Client: What is the target?

Consultant: An Fe2+/Zn2+ uptake regulation protein from Eubacteriales, possibly just one domain of it. Its sequence is MNYSKQRETIYKILSGTKSHPTAEWIYEETKKVLPSVSLGTVYRNLGMLETAGLVKKVSTTLDTEHYDADVSPHAHFVCLKCGRIFDIFCDFDEVNKAATLKGFRTLSAELTATGCCPDCAHQIDTSDGLSSENI

Client: Where is the site, for this 74-residue minibinder? It starts as NIKLEIYSVKEMKDSTEYKSRLNGYDVTVAVFKSGEVVVEQIEGTPFDMTDEEDEELDELADELEEIFAKVINQ

Consultant: The site covers the target's N-terminus through R7, the helical stretch from L39 to A52, E24, and the D63–E65 loop. All structures and binding changes here are computed predictions, unconfirmed by measurement.

Client: What does A61K do to the binder?

Consultant: It is predicted to be strongly deleterious. A61, in the binder's helix, rests against the target's R44, and with lysine no reliable complex emerges. A long, positive side chain probably crowds and repels that arginine.

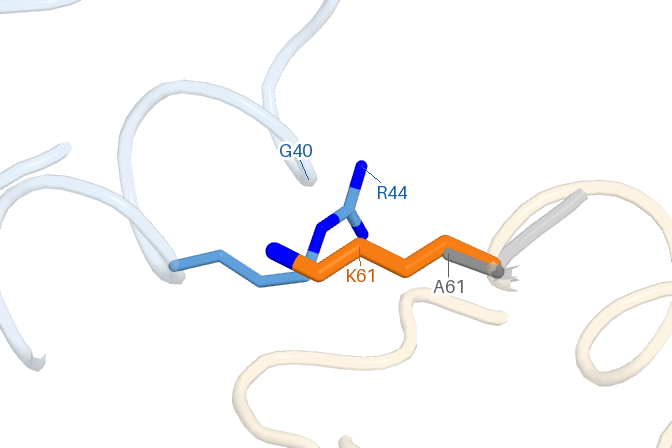
A61K, laid onto the earlier design's pose, near the target's G40 and R44, with the old side chain gray, the new one orange and target residues blue. The close-ups each come from a single predicted structure, whose polar contacts are dashed; only those that persist from model to model count as bonds in the text.

Client: And E40M?

Consultant: This variant is expected to be a stronger binder and becomes the incumbent. Like glutamate, methionine lies against the target's Y43 from the fourth strand, but it adds a backbone hydrogen bond with the target's R44. Binder K13 gains one with the target's D63. A flexible, nonpolar side chain plausibly suits the aromatic ring better than a charged one.

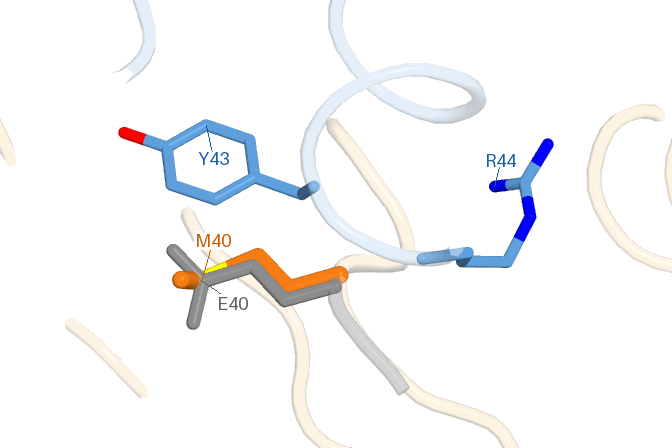
E40M beside the target's Y43 and R44.

Client: What about E17R, in the second strand?

Consultant: It is predicted to be neutral, so it is not kept. Glutamate has no lasting target contact, whereas arginine forms a salt bridge with the target's E65. Binder K10 loses its own bridge to that residue, so one pairing may simply replace another.

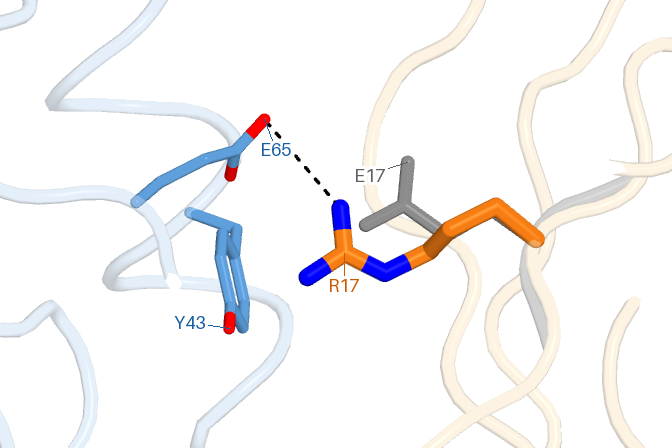
E17R with the target's Y43 and E65.

Client: E11K also reverses a charge.

Consultant: Binding is expected to stay about the same. Neither residue at this first-strand position has a steady hold on the target.

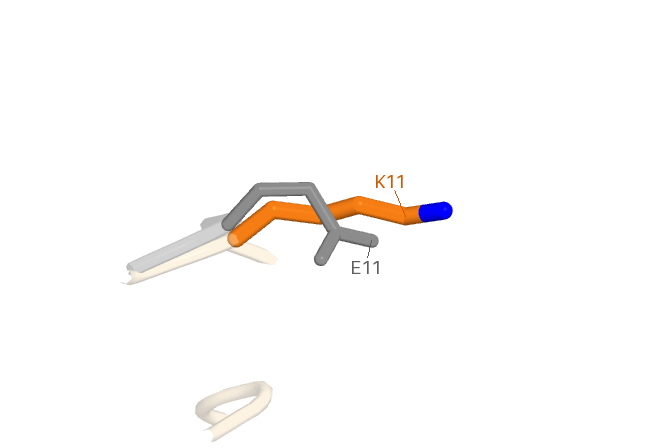
E11K, with no target residue close enough to draw.

Client: How does K13F/M49Q/E65V fare?

Consultant: It is expected to be a much weaker binder. F13 loses lysine's backbone bond to the target's D63. In another loop, Q49 keeps the backbone bond to the target's R7 but trades packing on M48 for a hydrogen bond to N45. Binder position 65 goes from grazing the target's R44 to no steady contact. Binder V39 and D54 also lose polar contacts, and despite gains elsewhere the set is dropped, with no single mutation to blame.

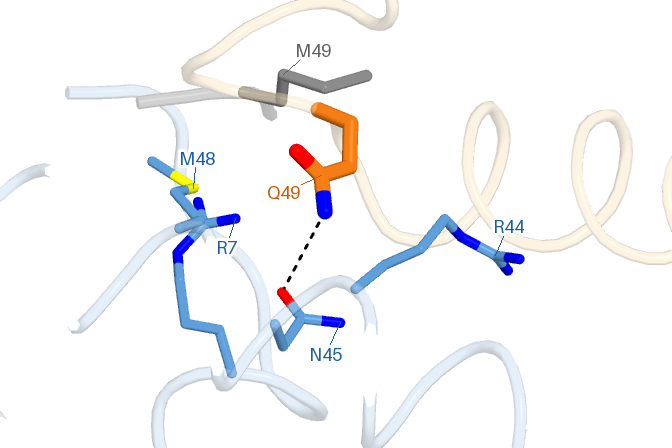
M49Q among the target's R7, R44, N45 and M48.

Client: What happens with L57D?

Consultant: The prediction is deleterious. Leucine in the helix packs against the target's R44, while aspartate hardly reaches it. Binder K13 shifts its contacts, and binder F32 leaves the target's L39. Here the acid seems to give up packing without gaining a salt bridge.

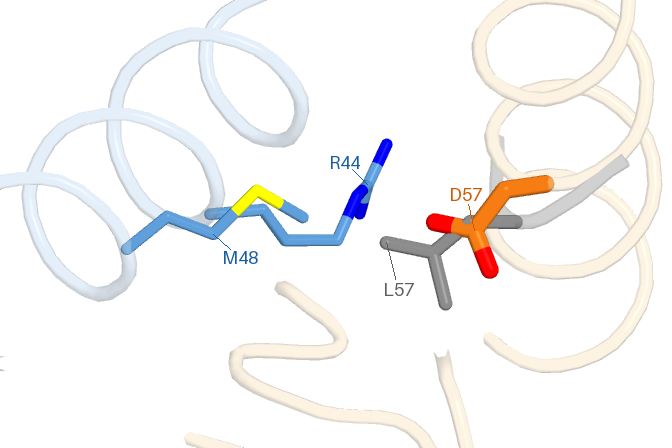
L57D near the target's R44 and M48.

Client: And V39H/M49V/D54I?

Consultant: That combination is predicted to be highly deleterious. In the incumbent, V39's backbone bonds to the target's R44, M49 engages the target's R7 and M48, and D54 meets its S4, Q6 and R7. The variant has no dependable binding mode. Isoleucine cannot replace D54's salt bridge to R7, though any of the mutations could contribute.

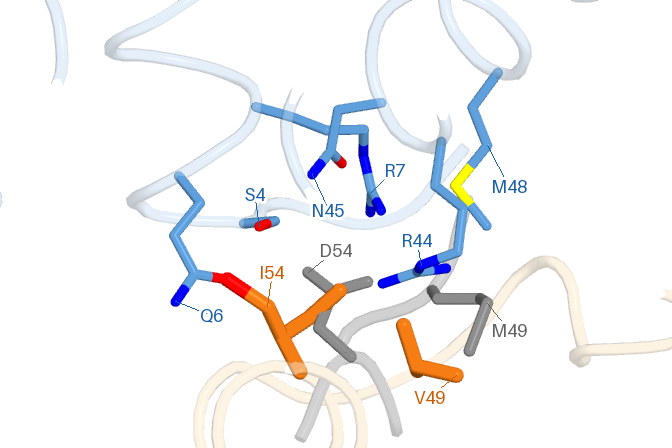
D54I and M49V with the target's S4, Q6, R7, R44, N45 and M48.

Client: What does M40D give?

Consultant: A far weaker binder is expected. Aspartate still touches the target's Y43, but the backbone bond with R44 disappears, as do the bonds from binder K10 and K13 to the target's D63–E65 loop. As with glutamate, a charge seems a poor match for this ring.

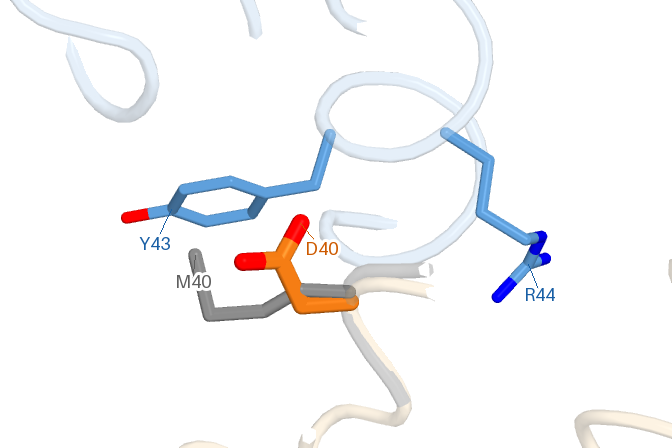
M40D beside the target's Y43 and R44.

Client: And K13R?

Consultant: It is predicted to be neutral. Arginine preserves lysine's backbone bond and packing with the target's D63, and added contact with T64 brings no evident benefit.

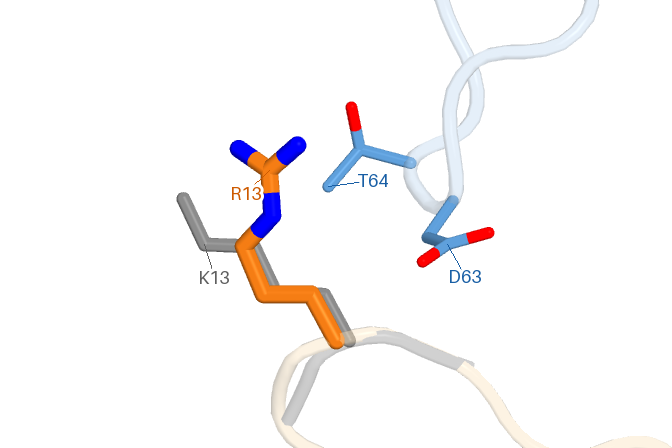
K13R with the target's D63 and T64.

Client: What about D51S, early in the helix?

Consultant: This one is expected to be a weaker binder. Serine keeps aspartate's hydrogen bond to the backbone of the target's K5. Binder K10 loses its salt bridge, but that also happens with E17R, so the contacts leave the result unexplained. Negative charge may be useful near the target's K5 and R7.

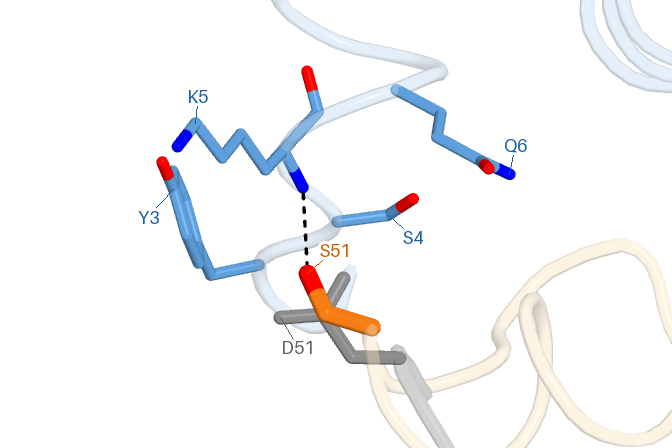
D51S alongside the target's Y3, S4, K5 and Q6.

Client: How about V38L/V39M/F47Y?

Consultant: Together they are predicted to be very deleterious. L38 extends valine's contact from the target's L39 to G40 and Y43, and M39 retains the backbone bond to R44. Loop residue 47 leaves the target's M48 and T51 for R7, L49 and L54, while still touching A52. Binder K10, K13 and F32 lose contacts, suggesting that the extra bulk collectively unsettles the fit.

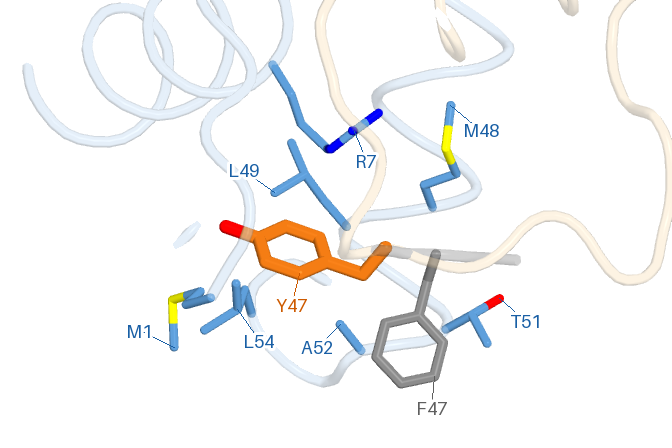
F47Y among the target's M1, R7, M48, L49, T51, A52 and L54.

Client: And T50S?

Consultant: No real change is predicted. Both side chains in this loop only brush the target's N2 and Y3.

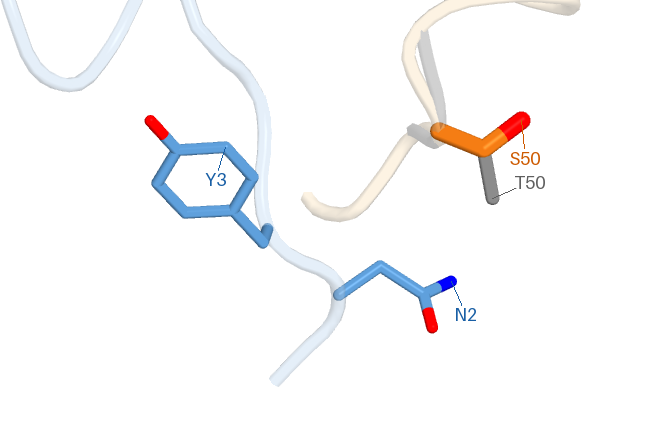
T50S near the target's N2 and Y3.

Client: What comes of E17R/F32R/L57D?

Consultant: It is expected to be a stronger binder, and it replaces the incumbent, carrying M40 along. R17 pairs with the target's E65. R32, in the third strand, keeps phenylalanine's packing on the target's L39 and adds a salt bridge to E24. D57 now forms a salt bridge with the target's R44, and binder D58 gains a hydrogen bond to Q6, although binder K10 and K13 lose bonds.

Separately, E17R is predicted to be neutral and L57D deleterious. F32R is never tested alone, so the credit belongs to the combination, perhaps through charges matched across the site.

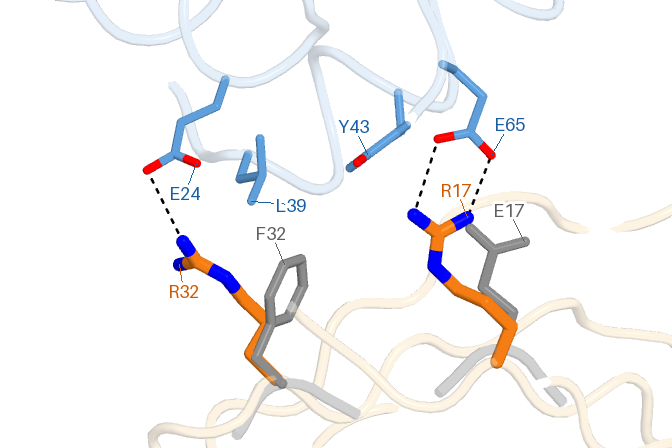
F32R and E17R with the target's E24, L39, Y43 and E65.

Client: What about M12H/Q41A/D58N?

Consultant: The set is predicted to be neutral and is not adopted. H12 turns a glancing loop contact into a hydrogen bond with the target's D63 backbone, while position 41 stays at the fringe of the target's R44. N58 retains contacts with the target's Q6 and T41 and swaps the R44 salt bridge for a hydrogen bond, which may be an adequate substitute.

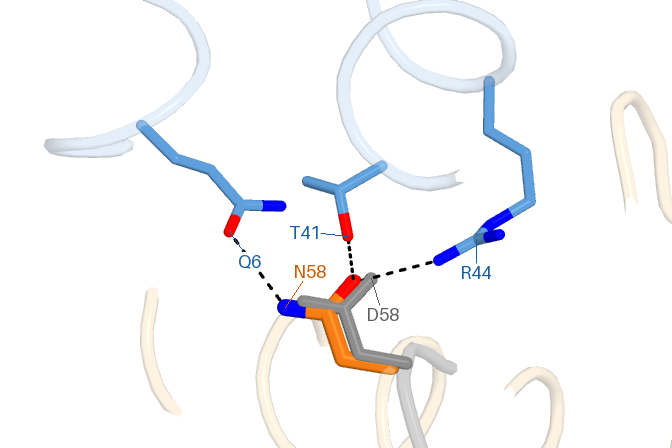
D58N with the target's Q6, T41 and R44.

Client: And R17H/Q41N/F47S?

Consultant: Binding is expected to be much like the incumbent's. H17 gives up the bridge to the target's E65, and position 41 remains marginal. S47 still touches the target's M48 and T51 but loses M1 and A52. New contacts from binder M12 and K13 to the target's D63–E65 loop may compensate.

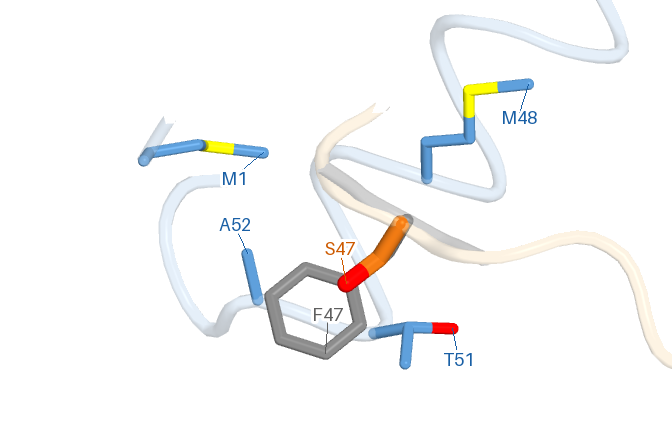
F47S near the target's M1, M48, T51 and A52.

Client: How does M40Y do?

Consultant: It is predicted to be severely deleterious. Tyrosine keeps the packing on the target's Y43 and adds hydrogen bonds to its K57 and E65, while binder D58 loses the target's Q6. These contacts do not explain so large a drop; a rigid ring may fit less comfortably than methionine.

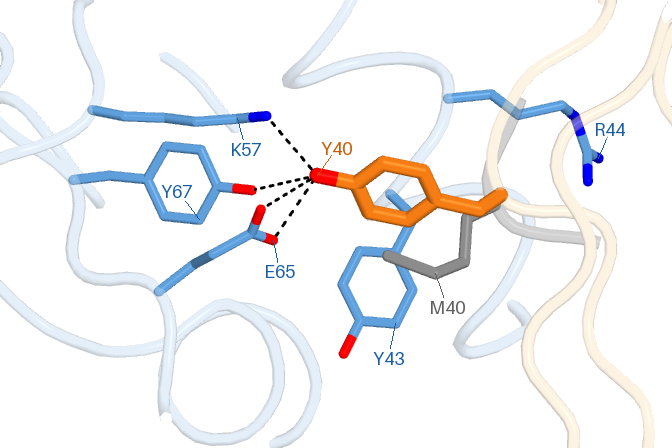
M40Y among the target's Y43, R44, K57, E65 and Y67.

Client: What about Q41S?

Consultant: Neutral is the prediction. Glutamine and serine both merely skim the target's R44 from the fourth strand.

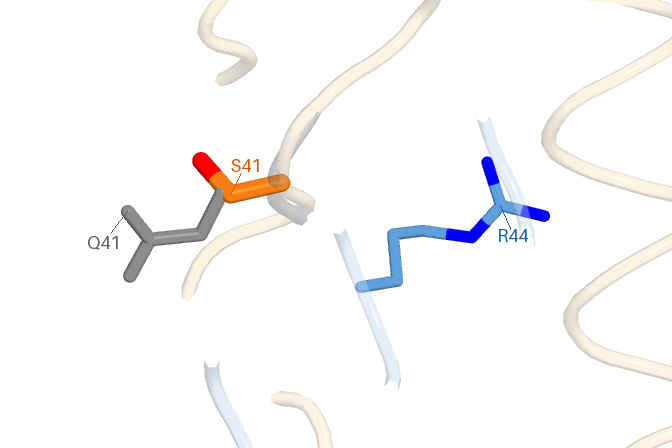
Q41S near the target's R44.

Client: And N23Q?

Consultant: It is expected to leave binding essentially unchanged. This loop position makes no lasting target contact with either amide.

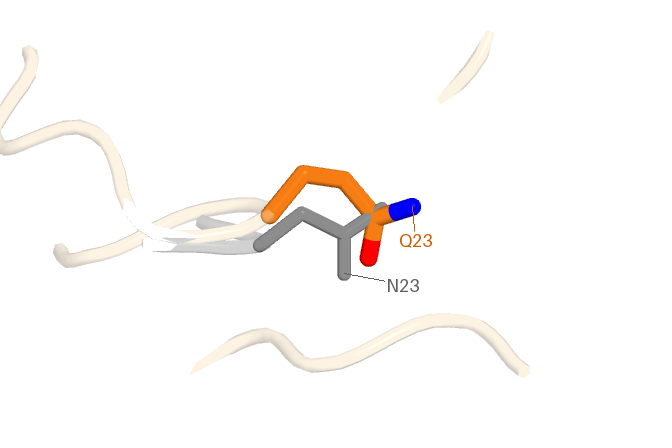
N23Q, with no target residue near enough to show.

Client: What does R32Q/D48Y/A61P do?

Consultant: The result is expected to be a much weaker binder. In the incumbent, R32 meets the target's E24 and L39, D48 its M1 and N2, and A61 its R44. The variant yields no trustworthy complex. Losing a salt bridge and putting proline in a helix are plausible causes, but they cannot be separated from D48Y.

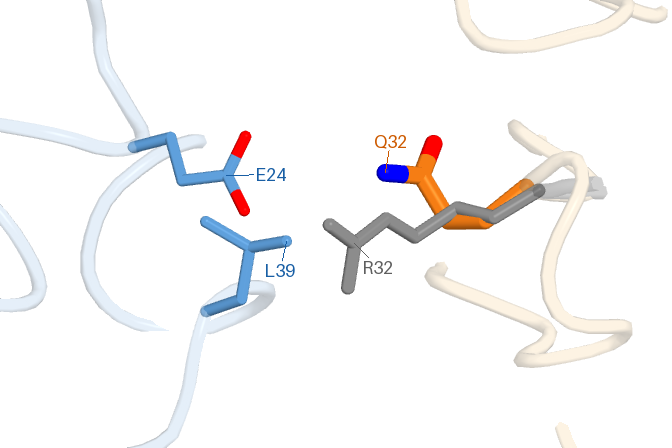
R32Q with the target's E24 and L39.

Client: Which design is best overall?

Consultant: The one carrying E17R/F32R/E40M/L57D, expected to be a far stronger binder than the start, with a confidently modelled interface. Its sequence is NIKLEIYSVKEMKDSTRYKSRLNGYDVTVAVRKSGEVVVMQIEGTPFDMTDEEDEEDDELADELEEIFAKVINQ

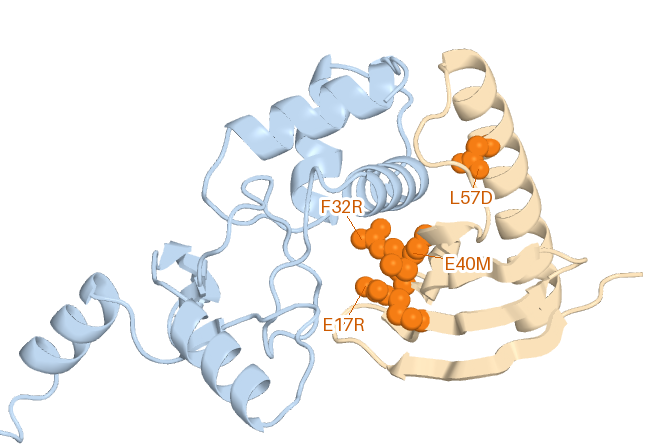
The final complex, target pale blue and binder pale orange, with side chains that differ from the start as orange spheres.

Client: So what does this target want from a binder?

Consultant: The predictions favor acidic or hydrogen-bonding groups along the helix: D51 and D54 facing the target's S4–R7 stretch, and D57 and D58 facing its R44, with a small A61 alongside. D57 is favored only together with R17 and R32, which reach the target's E65 and E24.

They also favor flexible, nonpolar M40 against the target's Y43. Binder V38 covers the target's L39, V39 offers its backbone to R44, and the loop from 47 to 49 lies over the target's N-terminus and M48, though mutations there come only in groups. Binder positions 11, 23, 41 and 50 tolerate the substitutions tried.

The predictions argue against lysine at 61, an acid or tyrosine at 40, serine at 51, and enlarging 38, 39 and 47 together. Extra contacts alone do not ensure better predicted binding.